Q: The target is a DUF5615 domain-containing protein from Halobacteria: MRVLADEHIPPAYVSALRGEGHDIVTVGDEIALGAEDTTLLAYARETDRVILSEDTDFRGADPERKVGDHPGVLACDTAATPGEIATAVRRIEAFADGLMGTVFFVPGNWL

The starting nanobody, numbered sequentially, is: QVQLVESGGGLVQPGRSLRLSCAASGYIIEYYTMAWYRQAPGKQRELVASINFRGSPEYADSVKGRFTISRDNGKNTVYLQMNSLKPEDTAVYYCNVRHGRYWGQGTQVTVSS

Co-folded model of the target and the binder:
């Protein structure tokens, strides 16, 4: 899976996902820290990357993040273990019917 | 919605110089790593140069020392200064965000006698 991880994602999550062969770009590597959400969304669209972000950003979320103008969002519970995150993402990749315009809570019900 | 327009290509003799421009609209390049790519007939598109949001450039070995990437965030524009051009530099040149999947028309550079 091709992923853009925001700056709040624990490094251990990025490492676990890379260990499973996912292609992860992090904010701070390809995009300046402090970029607005619209800038992150534009980059995600231009690079065909699913956004990896904290789940709290989506529980009362900005309509742009909720509606189908993004390649997909993985909204992480950062209390989860890296293994739980990696398992859930693997199952979403295998079993979801596309990610376009959809927010998945991770691990959510994917364990 | 995002648009990148390349310009400045042309037909030149070996050893001459060209300056390519990439004007962006629909987003602010200041926050991105921007790149120039090229594609010769029958070949895959290849990275030529990139410049990160801090202004640090990287170059393909084949162009290092001859090409210079730069950015003007105030004009929302990226440049490629191409010096000492060779026939093997003949290609369509594209700009994009680094790892971008959507391409404009590009600008043709032809280096021949």
């Amino acid at each position: 899976m091709r992923v853009l991880a925001d700056e709040h994602i624990p490094p251990a999550y990025v490492s676990a996902l890379r260990g499973e062969g996912h292609d992860i770009v992090t904010v701070g590597d390809e995009i300046a820290l402090g970029a607005e959400d619209t800038t992150l969304l534009a980059y995600a669209r231009e690079t065909d990357r699913v956004i990896l972000s904290e789940d709290t950003d989506f529980r009362g979320a900005d309509p742009e993040r909720k509606v189908g103008d993004h390649p997909g969002v993985l909204a992480c519970d950062t209390a989860a273990t890296p293994g739980e995150i990696a398992t859930a993402v693997r199952r979403i990749e295998a079993f979801a019917d596309g990610l376009m315009g959809t927010v998945f809570f991770v691990p959510g019900n994917w364990l | 919605q995002v648009q990148l327009v390349e310009s400045g290509g042309g037909l030149v003799q070996p050893g001459r110089s060209l300056r390519l421009s990439c004007a962006a609209s629909g987003y602010i390049i200041e926050y991105y790593t921007m790149a120039w790519y090229r594609q010769a007939p029958g070949k895959q598109r290849e990275l030529v140069a990139s410049i990160n949001f801090r202004g640090s450039p990287e170059y393909a070995d084949s162009v290092k020392g001859r090409f210079t990437i730069s950015r003007d965030n105030g004009k929302n524009t990226v440049y490629l200064q191409m010096n000492s051009l060779k026939p093997e530099d003949t290609a369509v040149y594209y700009c994009n965000v680094r790892h971008g999947r959507y391409w404009g028309q590009g600008t043709q550079v032809t280096v021949s006698s």

A: All structures and outcomes here are computed, with each effect judged by how a prediction model scores the interface and nothing measured in a lab.

Q: Binder Y102, in CDR3, rests against target E46. What does Y102->D do?

A: Predicted affinity decreases, so the starting design remains the baseline. The aspartate has no reliable placement, possibly because the acidic E46 repels it.

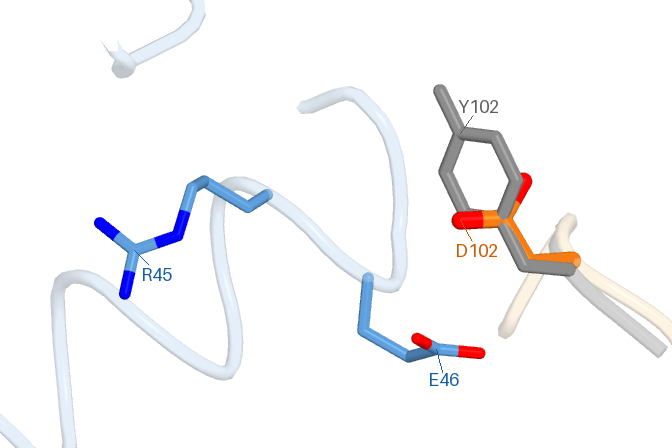
Y102->D near target R45 and E46, with the old side chain gray, the new one orange and target residues blue. Throughout, dashed lines are the polar contacts of just the one model drawn; the text follows the consensus of the predictions, so the two can differ.

Q: In CDR1, Y32 touches target T39 and Y43 and hydrogen-bonds to the T39 backbone. What about Y32->L?

A: This candidate is superior by the score and becomes the baseline. Leucine nestles against target I31 and T39. Binder Y27 gains contact with target T39 and A42, and binder I28 gains a backbone hydrogen bond to T39, although binder T33 loses its bonds to target E30. A smaller nonpolar residue probably lets the loop settle differently.

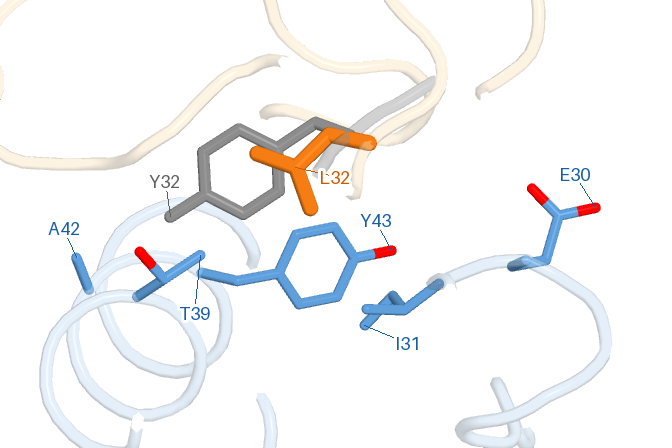
Y32->L with target I31, T39 and Y43.

Q: Binder T33 now only grazes target E30. And T33->K?

A: Predicted affinity is essentially unchanged, and the baseline stays. Lysine also just grazes E30, forming no salt bridge despite its opposite charge.

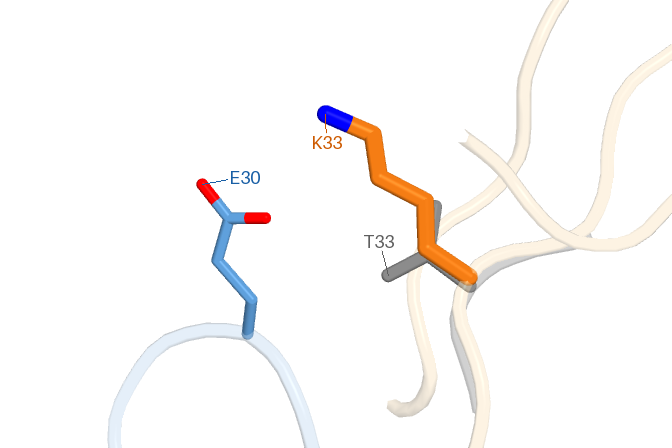
T33->K beside target E30.

Q: Binder I28 bonds through its backbone to target T39, while binder L32 contacts target I31 and T39. How does I28->A with L32->Y fare?

A: The pair is inferior by the score and is dropped. Alanine has no stable contact, tyrosine resumes its earlier interactions, and binder Y27 leaves target T39. Restoring tyrosine may undo the loop's adjustment, but this candidate cannot separate the mutations.

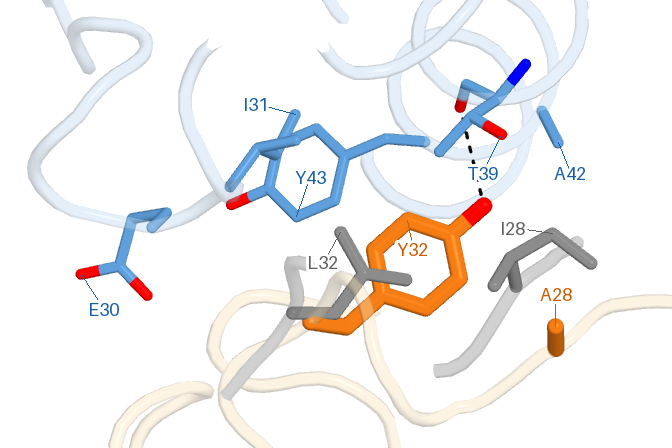
I28->A and L32->Y with target I31, T39 and Y43.

Q: In the baseline, binder Y102 touches target E46 and D48, hydrogen-bonding to the latter. What happens with Y102->G?

A: The score holds about level, so tyrosine stays. Glycine makes a backbone hydrogen bond to E46. The ring seems dispensable, which suggests that aspartate's problem is its charge.

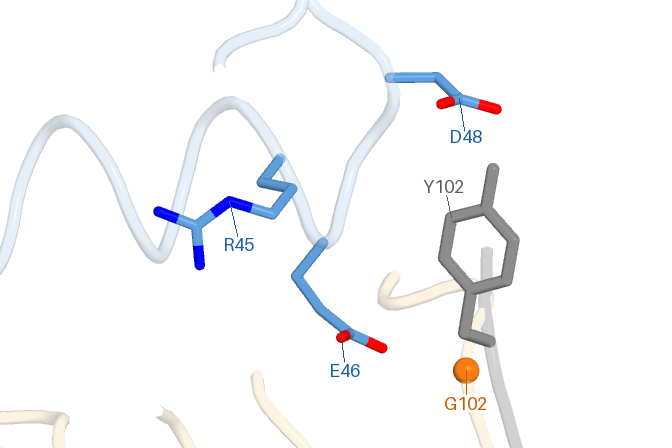
Y102->G near target R45, E46 and D48.

Q: F53, in CDR2, lies against target E30, I31 and A32. What does F53->L give?

A: A decrease in predicted affinity, so phenylalanine is kept. Leucine reaches the same residues, while CDR1 contacts shift and binder Y27 loses target T39. A broad, flat ring may cover this target loop better than a branched chain.

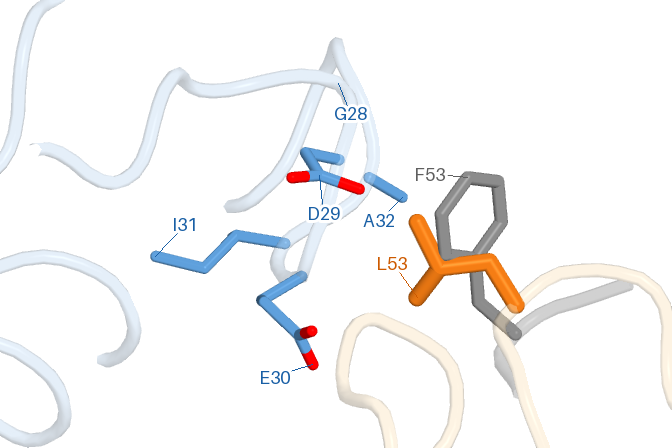
F53->L with target E30, I31 and A32.

Q: G26, in CDR1, brushes target T38 and A42. How about G26->V?

A: It is roughly a tie, and the baseline stands. Valine only skims target T39 and A42. Target E46 gains contacts with binder N96 and V97 but loses binder V2. Position 26 probably lies at the interface's edge.

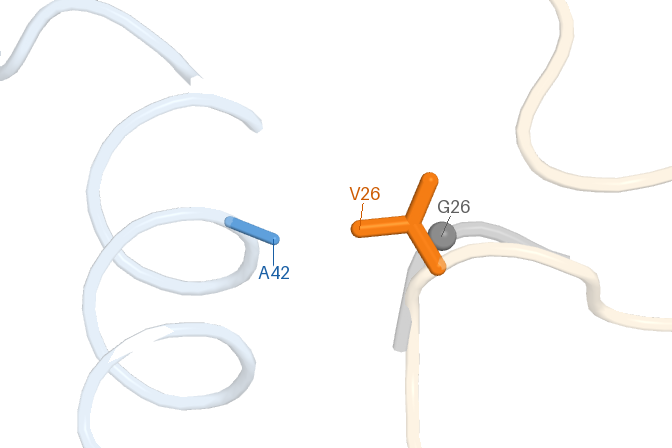
G26->V beside target A42.

Q: Binder L32 sits against target I31 and T39. What follows from L32->K?

A: Predicted affinity decreases sharply, and leucine stays. The model cannot place the lysine with confidence. Burying a charge against a largely nonpolar patch is the likely cost.

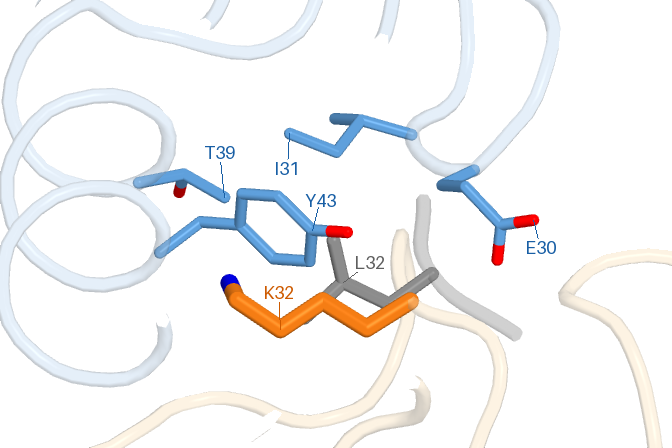
L32->K with target I31, T39 and Y43.

Q: G100, in CDR3, has only faint contact with target E46 and T47. And G100->M?

A: This candidate is far inferior by the score and is discarded. No dependable pose emerges. The loop may need glycine's flexibility, or lack room for a side chain.

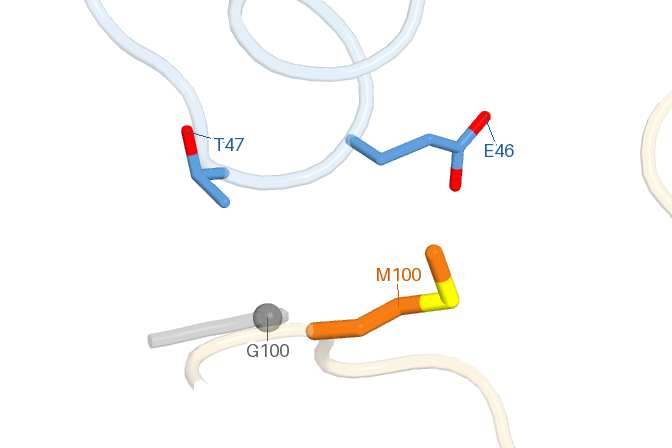
G100->M near target E46 and T47.

Q: Binder G26 skims target T38 and A42, and binder Y102 engages target E46 and D48. What if G26->N accompanies Y102->P?

A: There is a large decrease in predicted affinity, so neither is kept. Both new residues have uncertain placements. Proline could distort the end of CDR3, though asparagine may also contribute.

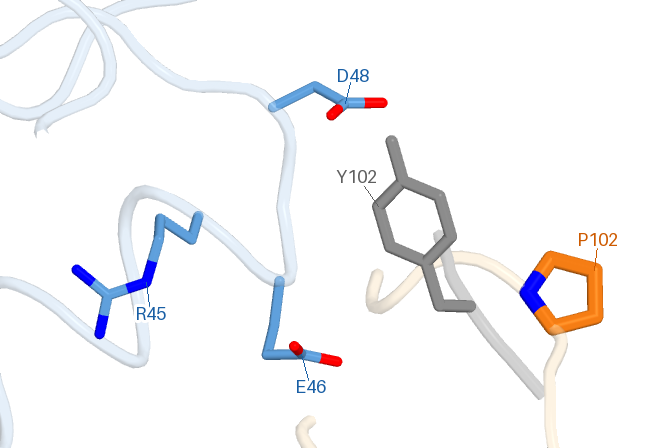
Y102->P near target R45, E46 and D48, with the candidate laid onto the earlier design's pose.

Q: Suppose G26->N comes with G100->N, replacing the binder glycines that brush target T38 and A42, and E46 and T47, respectively?

A: By the score, the result is far inferior, and both glycines stay. Neither asparagine is reliably positioned. This fits a need for glycine at 100, but the share due to G26->N is unknown.

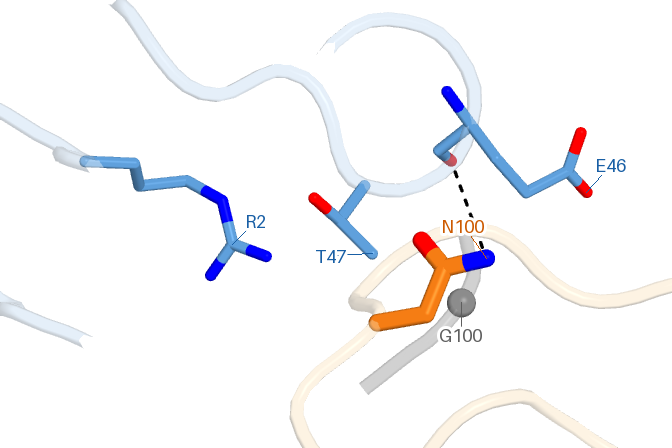
G100->N with target R2, E46 and T47.

Q: Binder L32 contacts target I31 and T39, and binder T33 grazes target E30. What do L32->Y and T33->N do together?

A: Predicted affinity decreases, leaving the baseline in place. Asparagine hydrogen-bonds to target E30 and the D29 backbone, and tyrosine returns to target T39 and Y43. However, binder Y27 and I28 lose their hold on T39. The added bonds apparently do not offset that loss.

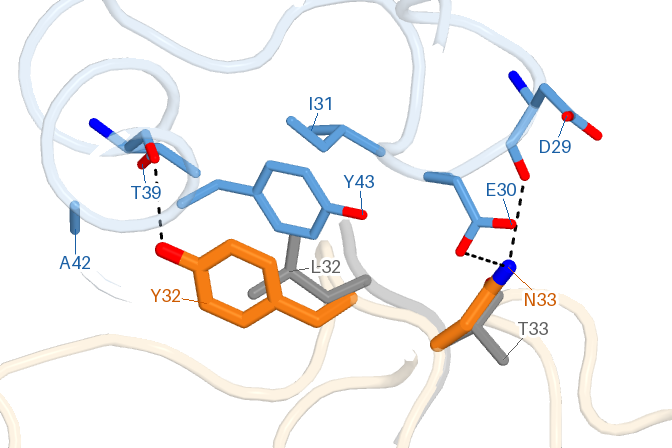
L32->Y and T33->N with target D29, E30, T39 and Y43.

Q: Binder T33 hardly reaches target E30, and S56, in CDR2, has no lasting contact. How about T33->P with S56->D?

A: Predicted affinity increases, and both mutations enter the baseline. Proline lightly touches target E30 and I31, aspartate finds no stable partner, and binder Y31 gains contact with target L33. Proline might stiffen CDR1 in a useful shape, but neither mutation can be credited alone.

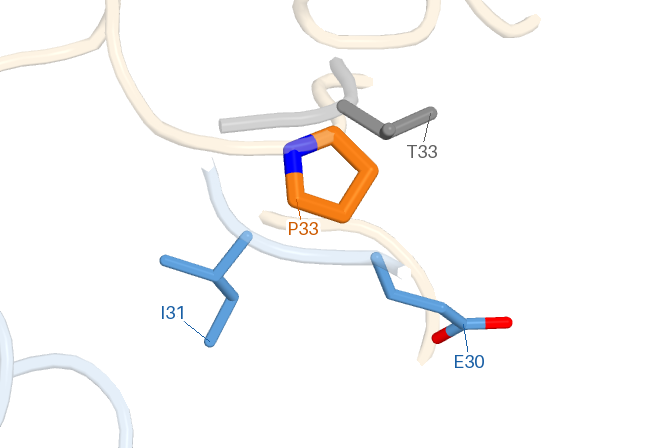
T33->P beside target E30 and I31.

Q: R54, in CDR2, just brushes target G28 and D29. What is the effect of R54->Y?

A: It is inferior by the score, so arginine remains. Tyrosine makes no lasting contact. The contacts explain little, though losing a positive charge near an acidic loop could matter.

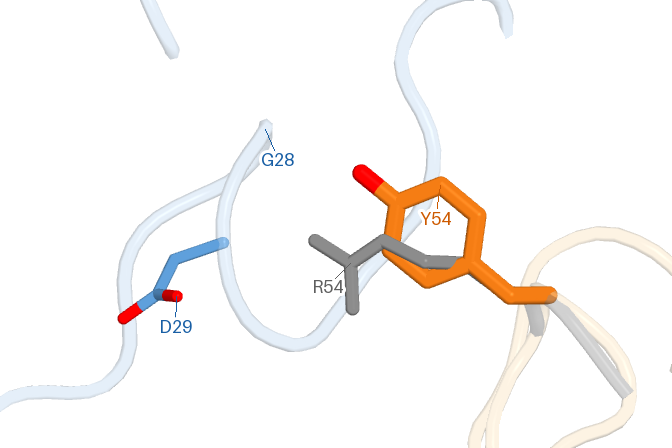
R54->Y near target G28 and D29.

Q: Binder Y27 leans on target T39 and A42, while binder P33 skims target E30 and I31. What about Y27->H plus P33->R?

A: Predicted affinity decreases steeply, and the pair is rejected. Arginine forms a salt bridge with E30, but histidine scarcely reaches T39. Binder I28, Y31 and V97 lose contacts with target T39, L33 and Y43, respectively. Either mutation could be unseating CDR1.

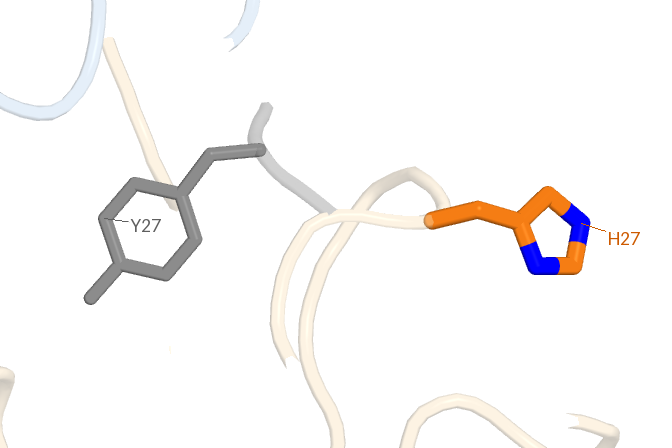
Y27->H with the old binder laid onto the new pose and no target residue close enough to draw.

Q: Binder F53 still covers target E30, I31 and A32. What comes of F53->G?

A: Predicted affinity decreases, and the baseline keeps phenylalanine. Glycine's backbone hydrogen-bonds to that of E30. Binder P33 moves against target I31 and Y43, and binder N52 against E30, while binder V2 loses target A42. These adjustments probably cannot replace the ring's nonpolar surface.

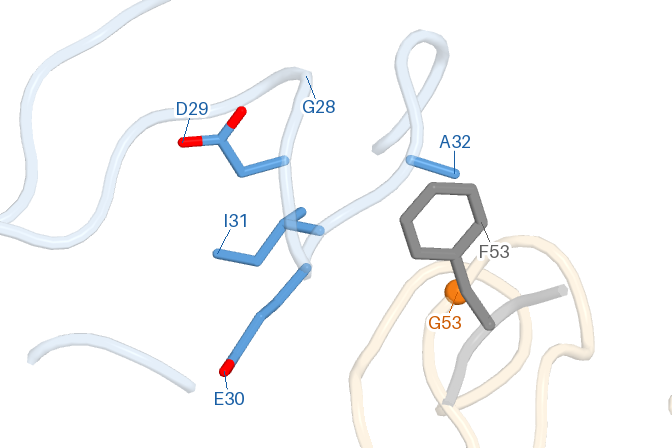
F53->G with target E30, I31 and A32.

Q: Binder I28 hydrogen-bonds through its backbone to target T39. What does I28->A do alone?

A: The candidate is superior by the score and becomes the baseline. Alanine keeps the backbone bond, and binder Y27 now also reaches target E46, perhaps because a smaller neighbor lets it settle. This points to L32->Y as the liability in their earlier pairing, although the baseline has changed since.

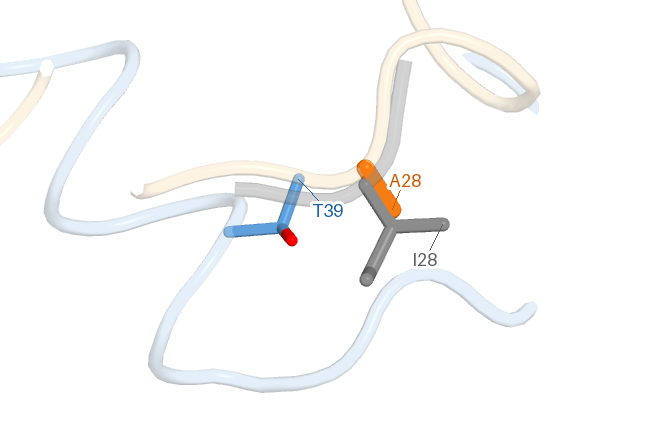
I28->A beside target T39.

Q: Binder F53 rests on target E30, I31 and A32, and binder G100 grazes target E46 and T47. How do F53->Y and G100->R fare together?

A: They are far inferior by the score, and neither is carried forward. Tyrosine touches the same residues as phenylalanine, and arginine forms a salt bridge with E46. Yet binder R101 loses target T47, and binder Y102 loses target D48. A side chain at 100 may displace its CDR3 neighbors, though tyrosine's hydroxyl could also carry a cost.

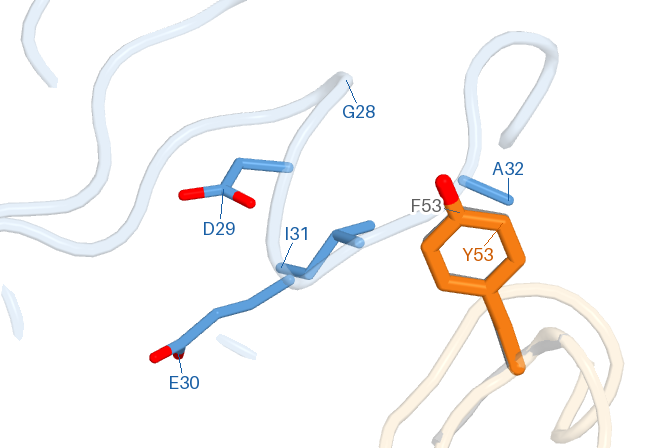
F53->Y with target E30, I31 and A32.

Q: Which design is best overall?

A: The one carrying I28->A, Y32->L, T33->P and S56->D. It is far superior to the start by the score, with a confidently predicted interface. Its sequence is: QVQLVESGGGLVQPGRSLRLSCAASGYAIEYLPMAWYRQAPGKQRELVASINFRGDPEYADSVKGRFTISRDNGKNTVYLQMNSLKPEDTAVYYCNVRHGRYWGQGTQVTVSS

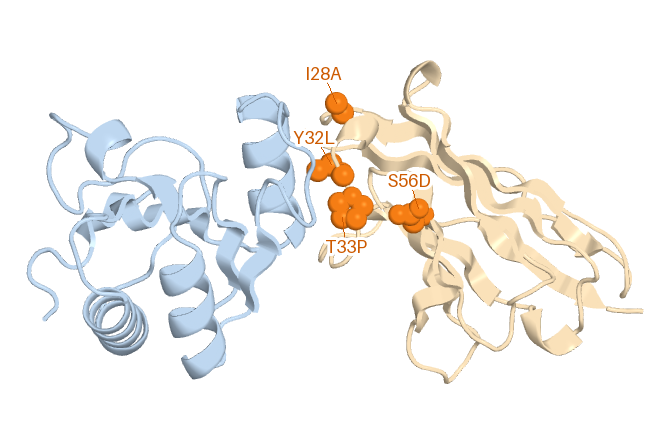
The whole final complex, with the target pale blue, the binder pale orange and side chains that differ from the start as orange spheres.

Q: What does this target want from a binder?

A: The predictions favor nonpolar packing on the target loop around I31 and the helix bearing T39 and Y43. On the binder, that means leucine at 32 rather than tyrosine or lysine, and phenylalanine at 53 rather than leucine or glycine. Binder Y27 and Y31 add aromatic contacts, while a small alanine at 28 preserves the backbone bond to target T39. Binder P33 and D56 are favored as a pair, and arginine is preferred to tyrosine at 54.

In CDR3, V97 meets target Y43, and R101 and Y102 lie along target E46 to D48. The predictions favor keeping glycine at 100 and avoiding aspartate, and possibly proline, at 102. They also disfavor trading existing packing for new polar bonds, since candidates that gain a salt bridge to target E30 or E46 while losing nearby contacts are inferior by the score.